# A minibinder for the N-terminal helix of a RusA family endonuclease

## The site and the starting binder

A helical surface rich in alanine and glycine is hard to grip: its small side chains offer little to bury, so a partner must lie close and find further purchase on the larger, often charged residues around them. That was the problem at this site on a RusA family crossover junction endodeoxyribonuclease from Oceanospirillaceae. All structures and outcomes here came from a structural model and are plausible predictions that no experiment has checked.

Target sequence: MSRVEAGFILAKLAAREAQRDLLAGDERSYQLPAGAEAKRYLIDPVPKPRQTQRDRWQKRPAVMRYRAFKDQVRALGIDLRPTGDRVIFVLPMPQSWSKKRRAEQLGQPHQGKPDTDNLLKALWDAVHTEDQHIFHADALKFWGERGEIIIEPGRQAVGFDGQSVIWREA

Starting binder sequence: QTLKEFFPELMDLVEAFFETGRAIQAGEDPAENRRKLEDILRKVNELIRRAQQFPRFLRSLYIFRSGIIIVMAN

Modelled complex:
């Protein structure tokens, strides 16, 4: 290993450690949980609704579904790390679809409403009280027979060296 | 000064260090690259003096400084 290569390794390590310290309110919040198998939860994903005036907000069916969704997430014990979790939203196909349409769409990308960012925000509201602890957003949305949320483990981002993300070694 | 203010200063120096290291690997002007490393080292030492209230960040600065010194050796 050349001296320049050794210097680069040390500079990348320094950047990684500094970013970990910047993101810590508690050093344990940077200790990544042990890698885990994909976890599957039978739950219909629900988007975070747009905020309106307080009285209208509290009465709307979308707000009631959102509140119930958060309670279900908490009851199921769904949790997310600050980095390294890919969230897969599986949305149930409408019962009004023909058998042909259902067969064509099963497992295909869901490219309509609800928006993926609103689904992710609703999940984050349920699992974290302060969204600033999550710095790695990774979510996908597909059609399925029934609603699911799947938490798929992946590589954890531990820093940025100015050009590339520094990943935790496997 | 807070850790949020120190972190960008470190990242700027790390980027300059990578740029200089790539120039060294390419066999470019060795005298100029040495001067650039000395400048980065001076700025890291100034950052160390300013960041004394943040012991974990100081550890990161010392790690980075070691990388600079290894490249400057010979």
């Amino acid at each position: 290993m050349s001296r320049v290569e050794a210097g680069f390794i040390l500079a990348k390590l320094a950047a990684r450690e500094a970013q970990r310290d910047l993101l810590a309110g508690d050093e344990r919040s940077y200790q990544l949980p042990a890698g885990a198998e994909a976890k599957r939860y039978l739950i219909d994903p629900v988007p975070k609704p747009r905020q309106t005036q307080r009285d209208r907000w509290q009465k709307r069916p979308a707000v009631m579904r959102y509140r119930a969704f958060k309670d279900q997430v908490r009851a199921l014990g769904i949790d997310l790390r600050p980095t390294g979790d890919r969230v897969i939203f599986v949305l149930p196909m409408p019962q009004s679809w023909s058998k042909k349409r259902r067969a064509e769409q099963l497992g295909q990308p869901h490219q309509g409403k609800p928006d993926t960012d609103n689904l992710l925000k609703a999940l984050w509201d349920a699992v974290h009280t302060e969204d600033q602890h999550i710095f790695h957003a990774d979510a996908l949305k597909f059609w399925g027979e029934r609603g699911e949320i799947i938490i798929e483990p992946g590589r954890q981002a531990v820093g940025f060296d100015g050009q590339s993300v520094i990943w935790r070694e496997a | 000064q807070t850790l949020k203010e120190f972190f960008p200063e470190l990242m700027d120096l790390v980027e300059a260090f990578f740029e200089t290291g790539r120039a060294i690997q390419a066999g470019e002007d060795p005298a100029e690259n040495r001067r650039k490393l000395e400048d980065i080292l001076r700025k890291v030492n100034e950052l160390i003096r300013r960041a004394q209230q943040f012991p974990r960040f100081l550890r990161s600065l010392y790690i980075f400084r070691s990388g600079i010194i290894i490249v400057m050796a010979n």

The 74-residue binder began with its helices 1 and 3 laid along the target's N-terminal helix. At one end, binder Leu3, Lys4 and Phe7 gathered around target Leu22. In the middle, binder Phe17, Phe18 and Phe64 covered target Ala11, while Ser60 hydrogen-bonded to the backbone of target Ala18. At the other end, binder Ile24, Gln25 and Val71 met target Val4. Each variant carried a single substitution in the best design so far, the current lead, and was compared with it.

## Helix 1, from target Leu22 to Phe8

The first variant changed binder lysine 4 to tyrosine and ranked far better. Lysine had packed only against target Leu22. Tyrosine kept that contact, reached target Leu42 and Arg146, and formed a hydrogen bond with Asp26. The binder also shifted, bringing its Phe7 against target Leu42 and its Met11 against Gln72 and Leu76.

A flat ring with a polar tip suits such a mixed patch, since it can lie against leucines and the stem of an arginine while offering a hydroxyl to a carboxylate. The gain probably reflected both this local fit and the wider footprint of the new pose. This variant became the current lead.

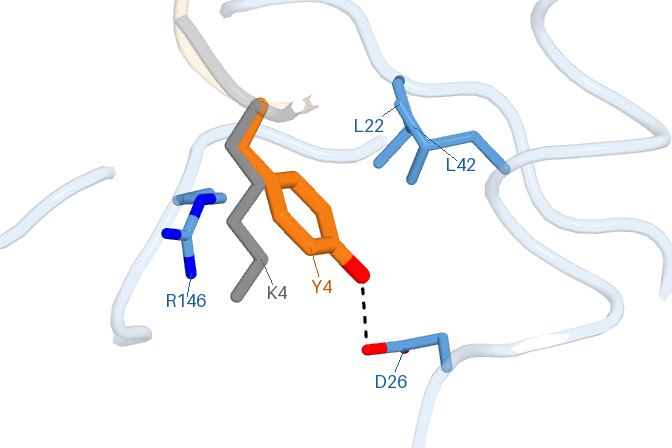
Lysine 4 to tyrosine near target Leu22, Asp26, Leu42 and Arg146, with the old binder laid onto the new pose, the old side chain in gray, the new one in orange and target residues in blue. These views use one predicted model apiece and draw its polar contacts as dashes; the text counts only contacts that most of the models share.

Changing binder arginine 22 to phenylalanine gave a variant that ranked far worse. Arginine had formed a salt bridge with target Asp71, whereas the ring settled against target Phe8. The pose moved, and the effects ran along the helix: binder Tyr4 lost Asp26 and Arg146, and Met11 lost Leu76. The salt bridge may have helped hold helix 1 in register, a role that an aromatic contact did not fill.

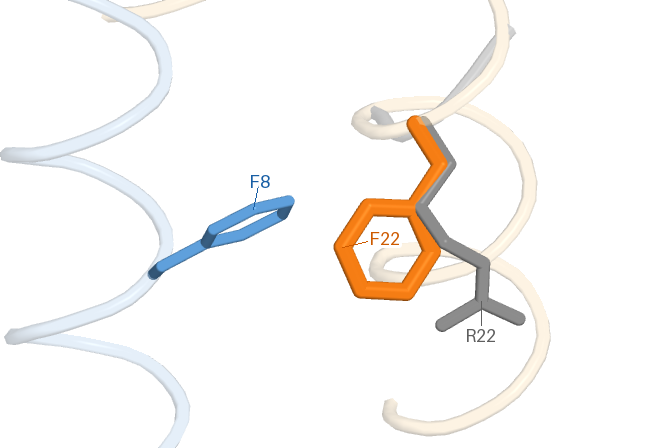
Arginine 22 to phenylalanine beside target Phe8, with the old binder laid onto the new pose.

With binder phenylalanine 18 changed to glycine, the design ranked far worse. The ring had spanned two target helices, touching Phe8, Ala11 and Lys12 on one and Asp71 and Ala75 on the other. Glycine only grazed Phe8. Removing the side chain presumably left a hollow between those helices, and glycine's flexibility may also have weakened the binder's own helix.

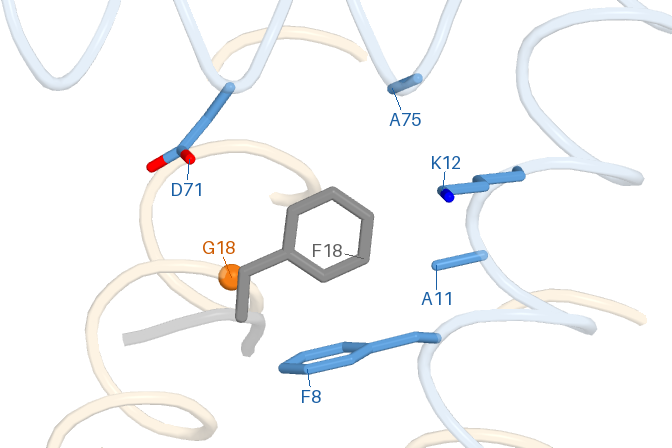
Phenylalanine 18 to glycine, shown with target Phe8, Ala11, Lys12, Asp71 and Ala75.

## The alanine-rich face and its borders

On binder helix 3, the substitution of glycine 67 to glutamine ranked far worse. Glycine had sat in light contact with target Gly7 and Leu10, and with glutamine the model could no longer place the binder reliably. There were thus no new contacts to interpret. Glycines often let helices approach each other closely, so the likely explanation was a lack of room for a long side chain.

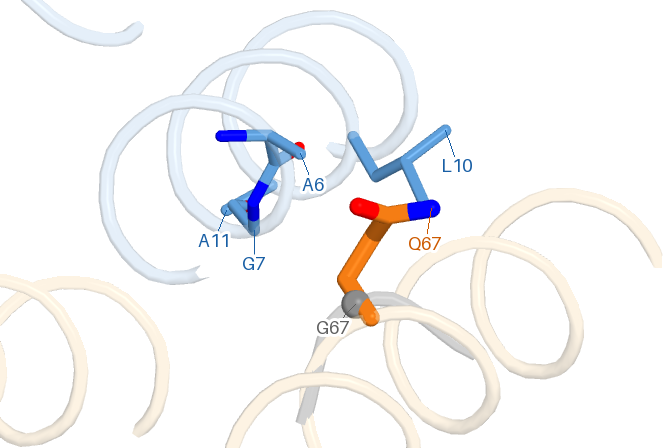
Glycine 67 to glutamine, with the variant laid onto the earlier design's pose near target Ala6, Gly7, Leu10 and Ala11.

Back on helix 1, methionine 11 to isoleucine produced a far worse ranking. Methionine had touched target Ala15, Gln72 and Leu76, while isoleucine retained only Gln72. Both are hydrophobic, but isoleucine is shorter and branches next to the backbone. It apparently lacked the reach and flexibility to meet the nonpolar partners on both target helices.

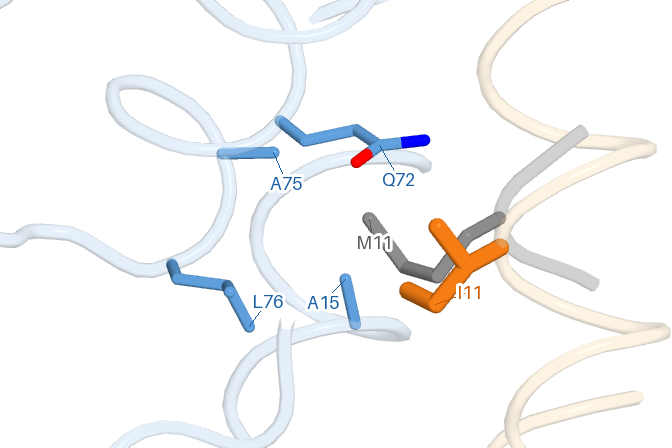
Methionine 11 to isoleucine among target Ala15, Gln72, Ala75 and Leu76.

The neighboring substitution, binder leucine 10 to isoleucine, ranked far worse. Leucine had only brushed target Ala14 and Ala18, and isoleucine made no consistent contact with the target. Binder Glu15 also came away from target Asp71. These small changes did not account for so large a drop. Branching close to the backbone may have disturbed helix 1 or its packing within the binder.

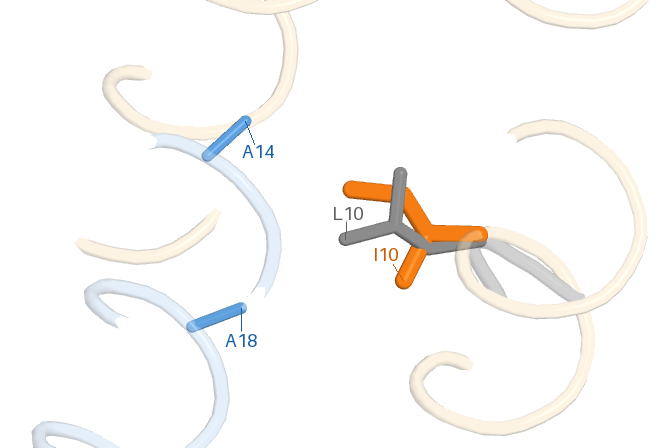
Leucine 10 to isoleucine opposite target Ala14 and Ala18.

Binder methionine 11 to tyrosine also ranked far worse than the current lead. The ring found no lasting partner in place of target Ala15, Gln72 and Leu76. The pose shifted as well, separating binder Tyr4 from Asp26 and Arg146, and Phe7 from Leu42. Together with the isoleucine result, this suggested that the space suited a slender, flexible chain, and that neither a branched residue nor a rigid ring could follow its shape.

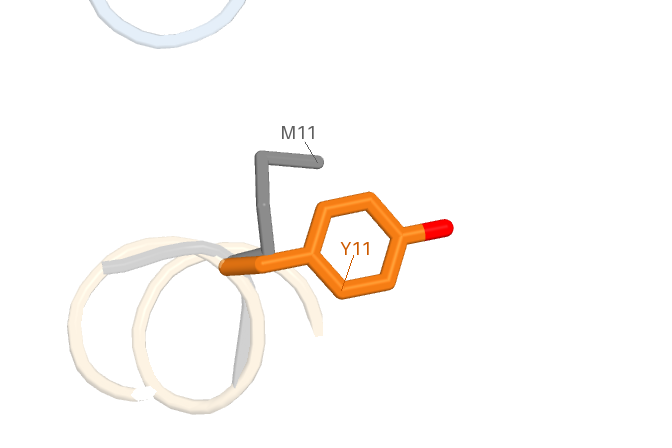
Methionine 11 to tyrosine, with the old binder laid onto the new pose and no target residue near enough to be drawn.

## The target's loops and its Leu10 flank

When binder tyrosine 4 was changed to leucine, the variant ranked worse. Leucine still packed against target Leu22 and Arg146, but it lost Leu42 and could not form the hydrogen bond to Asp26. Like the original lysine, it covered only part of the patch, so hydrophobicity alone seemed insufficient. The comparison could not separate the value of tyrosine's ring from that of its hydroxyl.

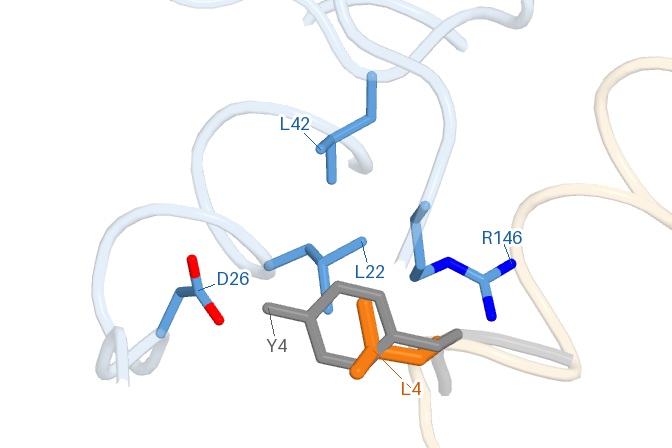
Tyrosine 4 to leucine, shown with target Leu22, Asp26, Leu42 and Arg146.

A far worse ranking followed the substitution of binder serine 66 to valine. Serine had made only glancing contact with target Leu10, and the valine variant yielded no dependable pose. Valine might seem a natural partner for leucine, but it is bulkier than serine and less favorable in a helix. Either property could have upset this stretch of helix 3, though no contacts were available to show the cause.

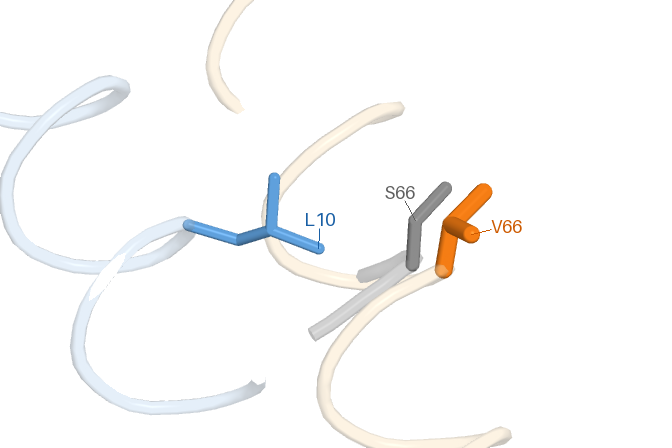
Serine 66 to valine near target Leu10, with the variant laid onto the earlier design's pose.

The variant with binder proline 8 changed to arginine ranked better. Proline had made no sustained contact with the target. Arginine hydrogen-bonded to the backbone of target Leu42 and to Gln72, linking a strand and a helix. Its length and its hydrogen-bond donors suited these polar groups at the edge of the interface, and removing proline may also have changed the local backbone.

Binder Tyr4 lost its hydrogen bond to Asp26 in the process, so that bond was evidently not essential in this setting. The design carrying Tyr4 and Arg8 became the current lead.

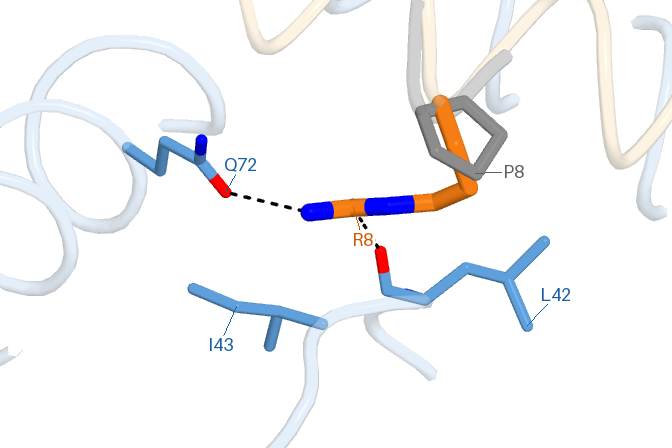
Proline 8 to arginine beside target Leu42, Ile43 and Gln72.

## The target-facing side of helix 1

Binder phenylalanine 18 to methionine left the ranking about the same. Methionine kept target Phe8 and Asp71 but gave up Ala11, Lys12 and Ala75, while binder Arg22 gained a contact with Phe8. Set beside the glycine variant, this suggested that the position needed a substantial nonpolar side chain spanning the two target helices, though not necessarily an aromatic one. The current lead kept Phe18.

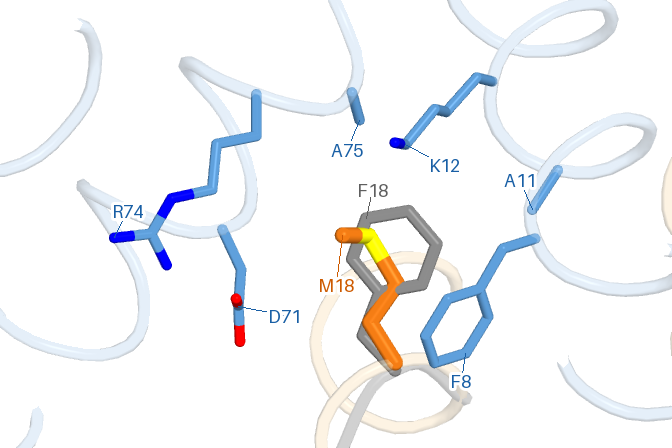
Phenylalanine 18 to methionine among target Phe8, Ala11, Lys12, Asp71, Arg74 and Ala75.

The ranking was essentially unchanged by binder leucine 10 to methionine. Where leucine had skimmed target Ala14 and Ala18, methionine packed against Ala15 and Ala18. Leucine and methionine both favor helices and lack isoleucine's early branch, which fitted the idea that shape mattered more here than the extent of target contact. Leucine stayed.

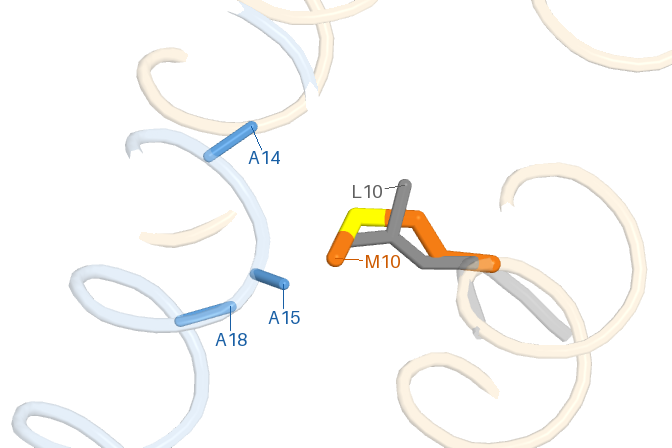
Leucine 10 to methionine opposite target Ala14, Ala15 and Ala18.

Changing binder phenylalanine 7 to leucine made the design rank worse. Leucine preserved packing against target Ala18, Leu22 and Leu42 but lost Gln19. In addition, binder Arg8 lost its hydrogen bonds to the Leu42 backbone and to Gln72. The larger ring probably both filled this space and helped position its neighbor, so the cost extended beyond the substituted residue.

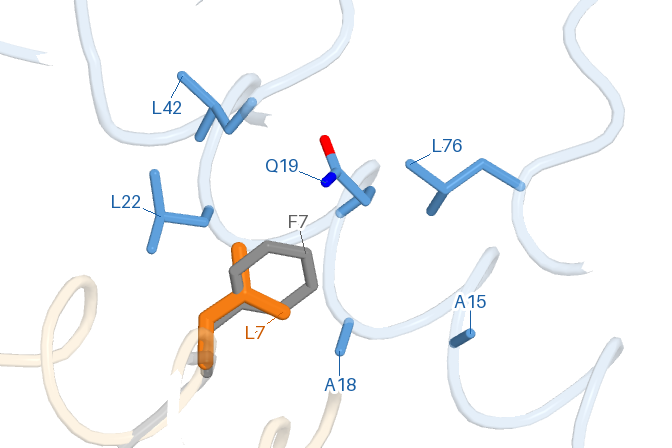
Phenylalanine 7 to leucine, shown with target Ala15, Ala18, Gln19, Leu22, Leu42 and Leu76.

Binder valine 14 to isoleucine ranked about level with the current lead. Valine had lightly touched target Ala11 and Ala75, and isoleucine packed more fully, against Ala11 and Ala15. There appeared to be room for the extra carbon, but covering more alanine surface brought no clear benefit, and valine was retained.

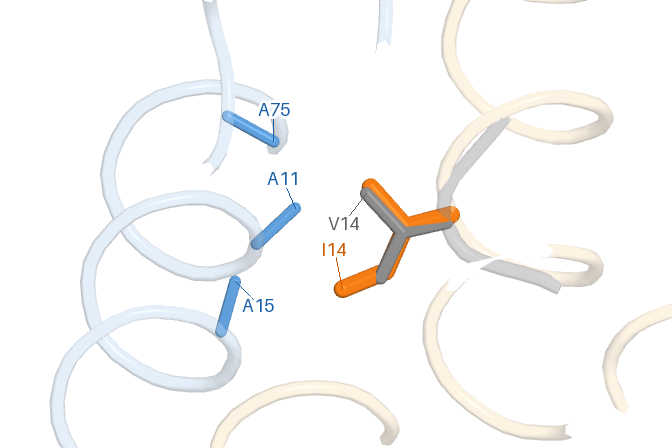
Valine 14 to isoleucine near target Ala11, Ala15 and Ala75.

Near the binder's N-terminus, leucine 3 to lysine made no appreciable difference to the ranking. Lysine maintained leucine's packing against target Leu22 and added a salt bridge to Asp21. At this rim position, water probably competed for both charges and left little net gain. The substitution was not carried forward.

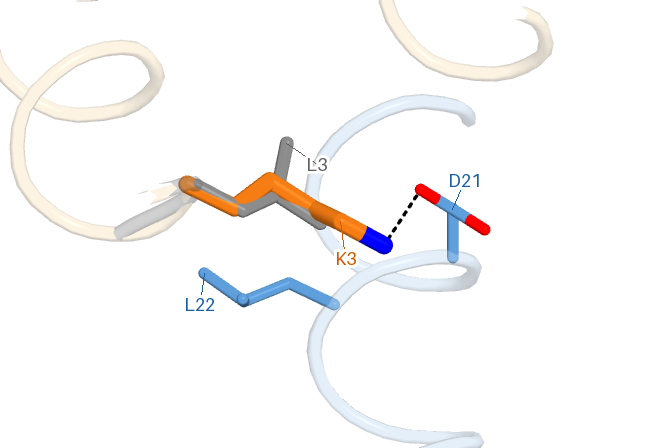
Leucine 3 to lysine beside target Asp21 and Leu22.

At the opposite end of helix 1, binder glutamine 25 to methionine ranked much the same as the current lead. Glutamine had packed against target Val4, and methionine touched both Val4 and Phe8. The added nonpolar contact may have been too peripheral to matter, and glutamine remained.

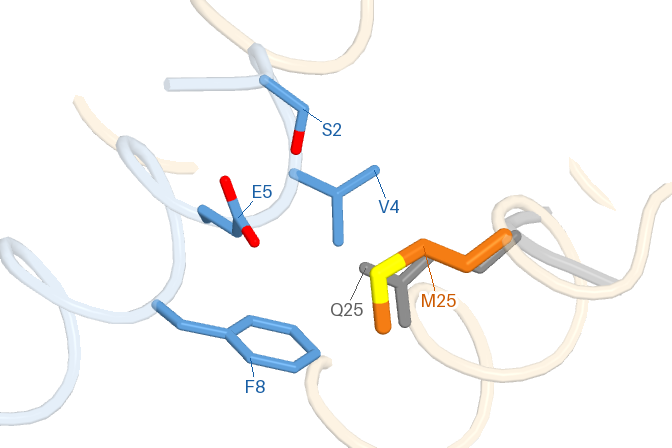
Glutamine 25 to methionine, shown with target Ser2, Val4, Glu5 and Phe8.

## What the target asks of a binder

The best design overall carried lysine 4 to tyrosine and proline 8 to arginine. It ranked far better than the starting binder, and its interface was predicted with confidence.

Final binder sequence: QTLYEFFRELMDLVEAFFETGRAIQAGEDPAENRRKLEDILRKVNELIRRAQQFPRFLRSLYIFRSGIIIVMAN

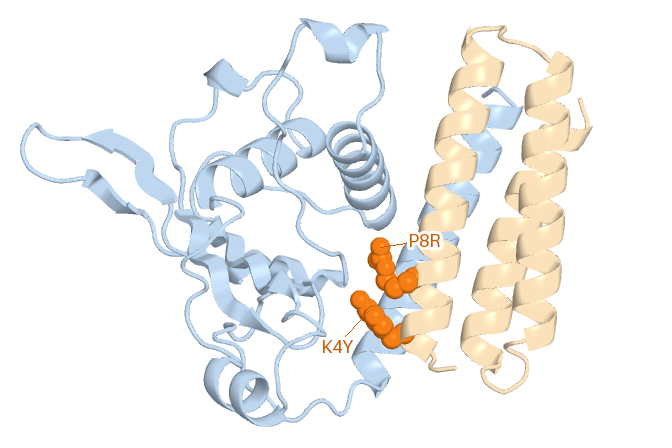
The whole final complex, with the target in pale blue, the binder in pale orange and the side chains that differ from the start as orange spheres.

The predictions favored a helix 1 that reached beyond the alanine-rich face to the surrounding structure. That meant tyrosine at binder position 4, against target Leu22 and Arg146, phenylalanine at 7, between Ala18 and Leu42, and arginine at 8, bonding to the Leu42 backbone and Gln72. Further along, they favored slender methionine at 11, reaching Ala15 and Leu76, phenylalanine or methionine at 18, spanning Phe8 and Asp71, and arginine at 22, paired with Asp71.

On helix 3, the predictions favored keeping Ser66 and Gly67 small where they faced target Leu10, although only one replacement was tried at each. They argued against leucine at binder positions 4 and 7, isoleucine at 10 or 11, tyrosine at 11, glycine at 18 and phenylalanine at 22. Positions 3, 14 and 25 tolerated the substitutions tried, but extra contacts there brought no predicted advantage.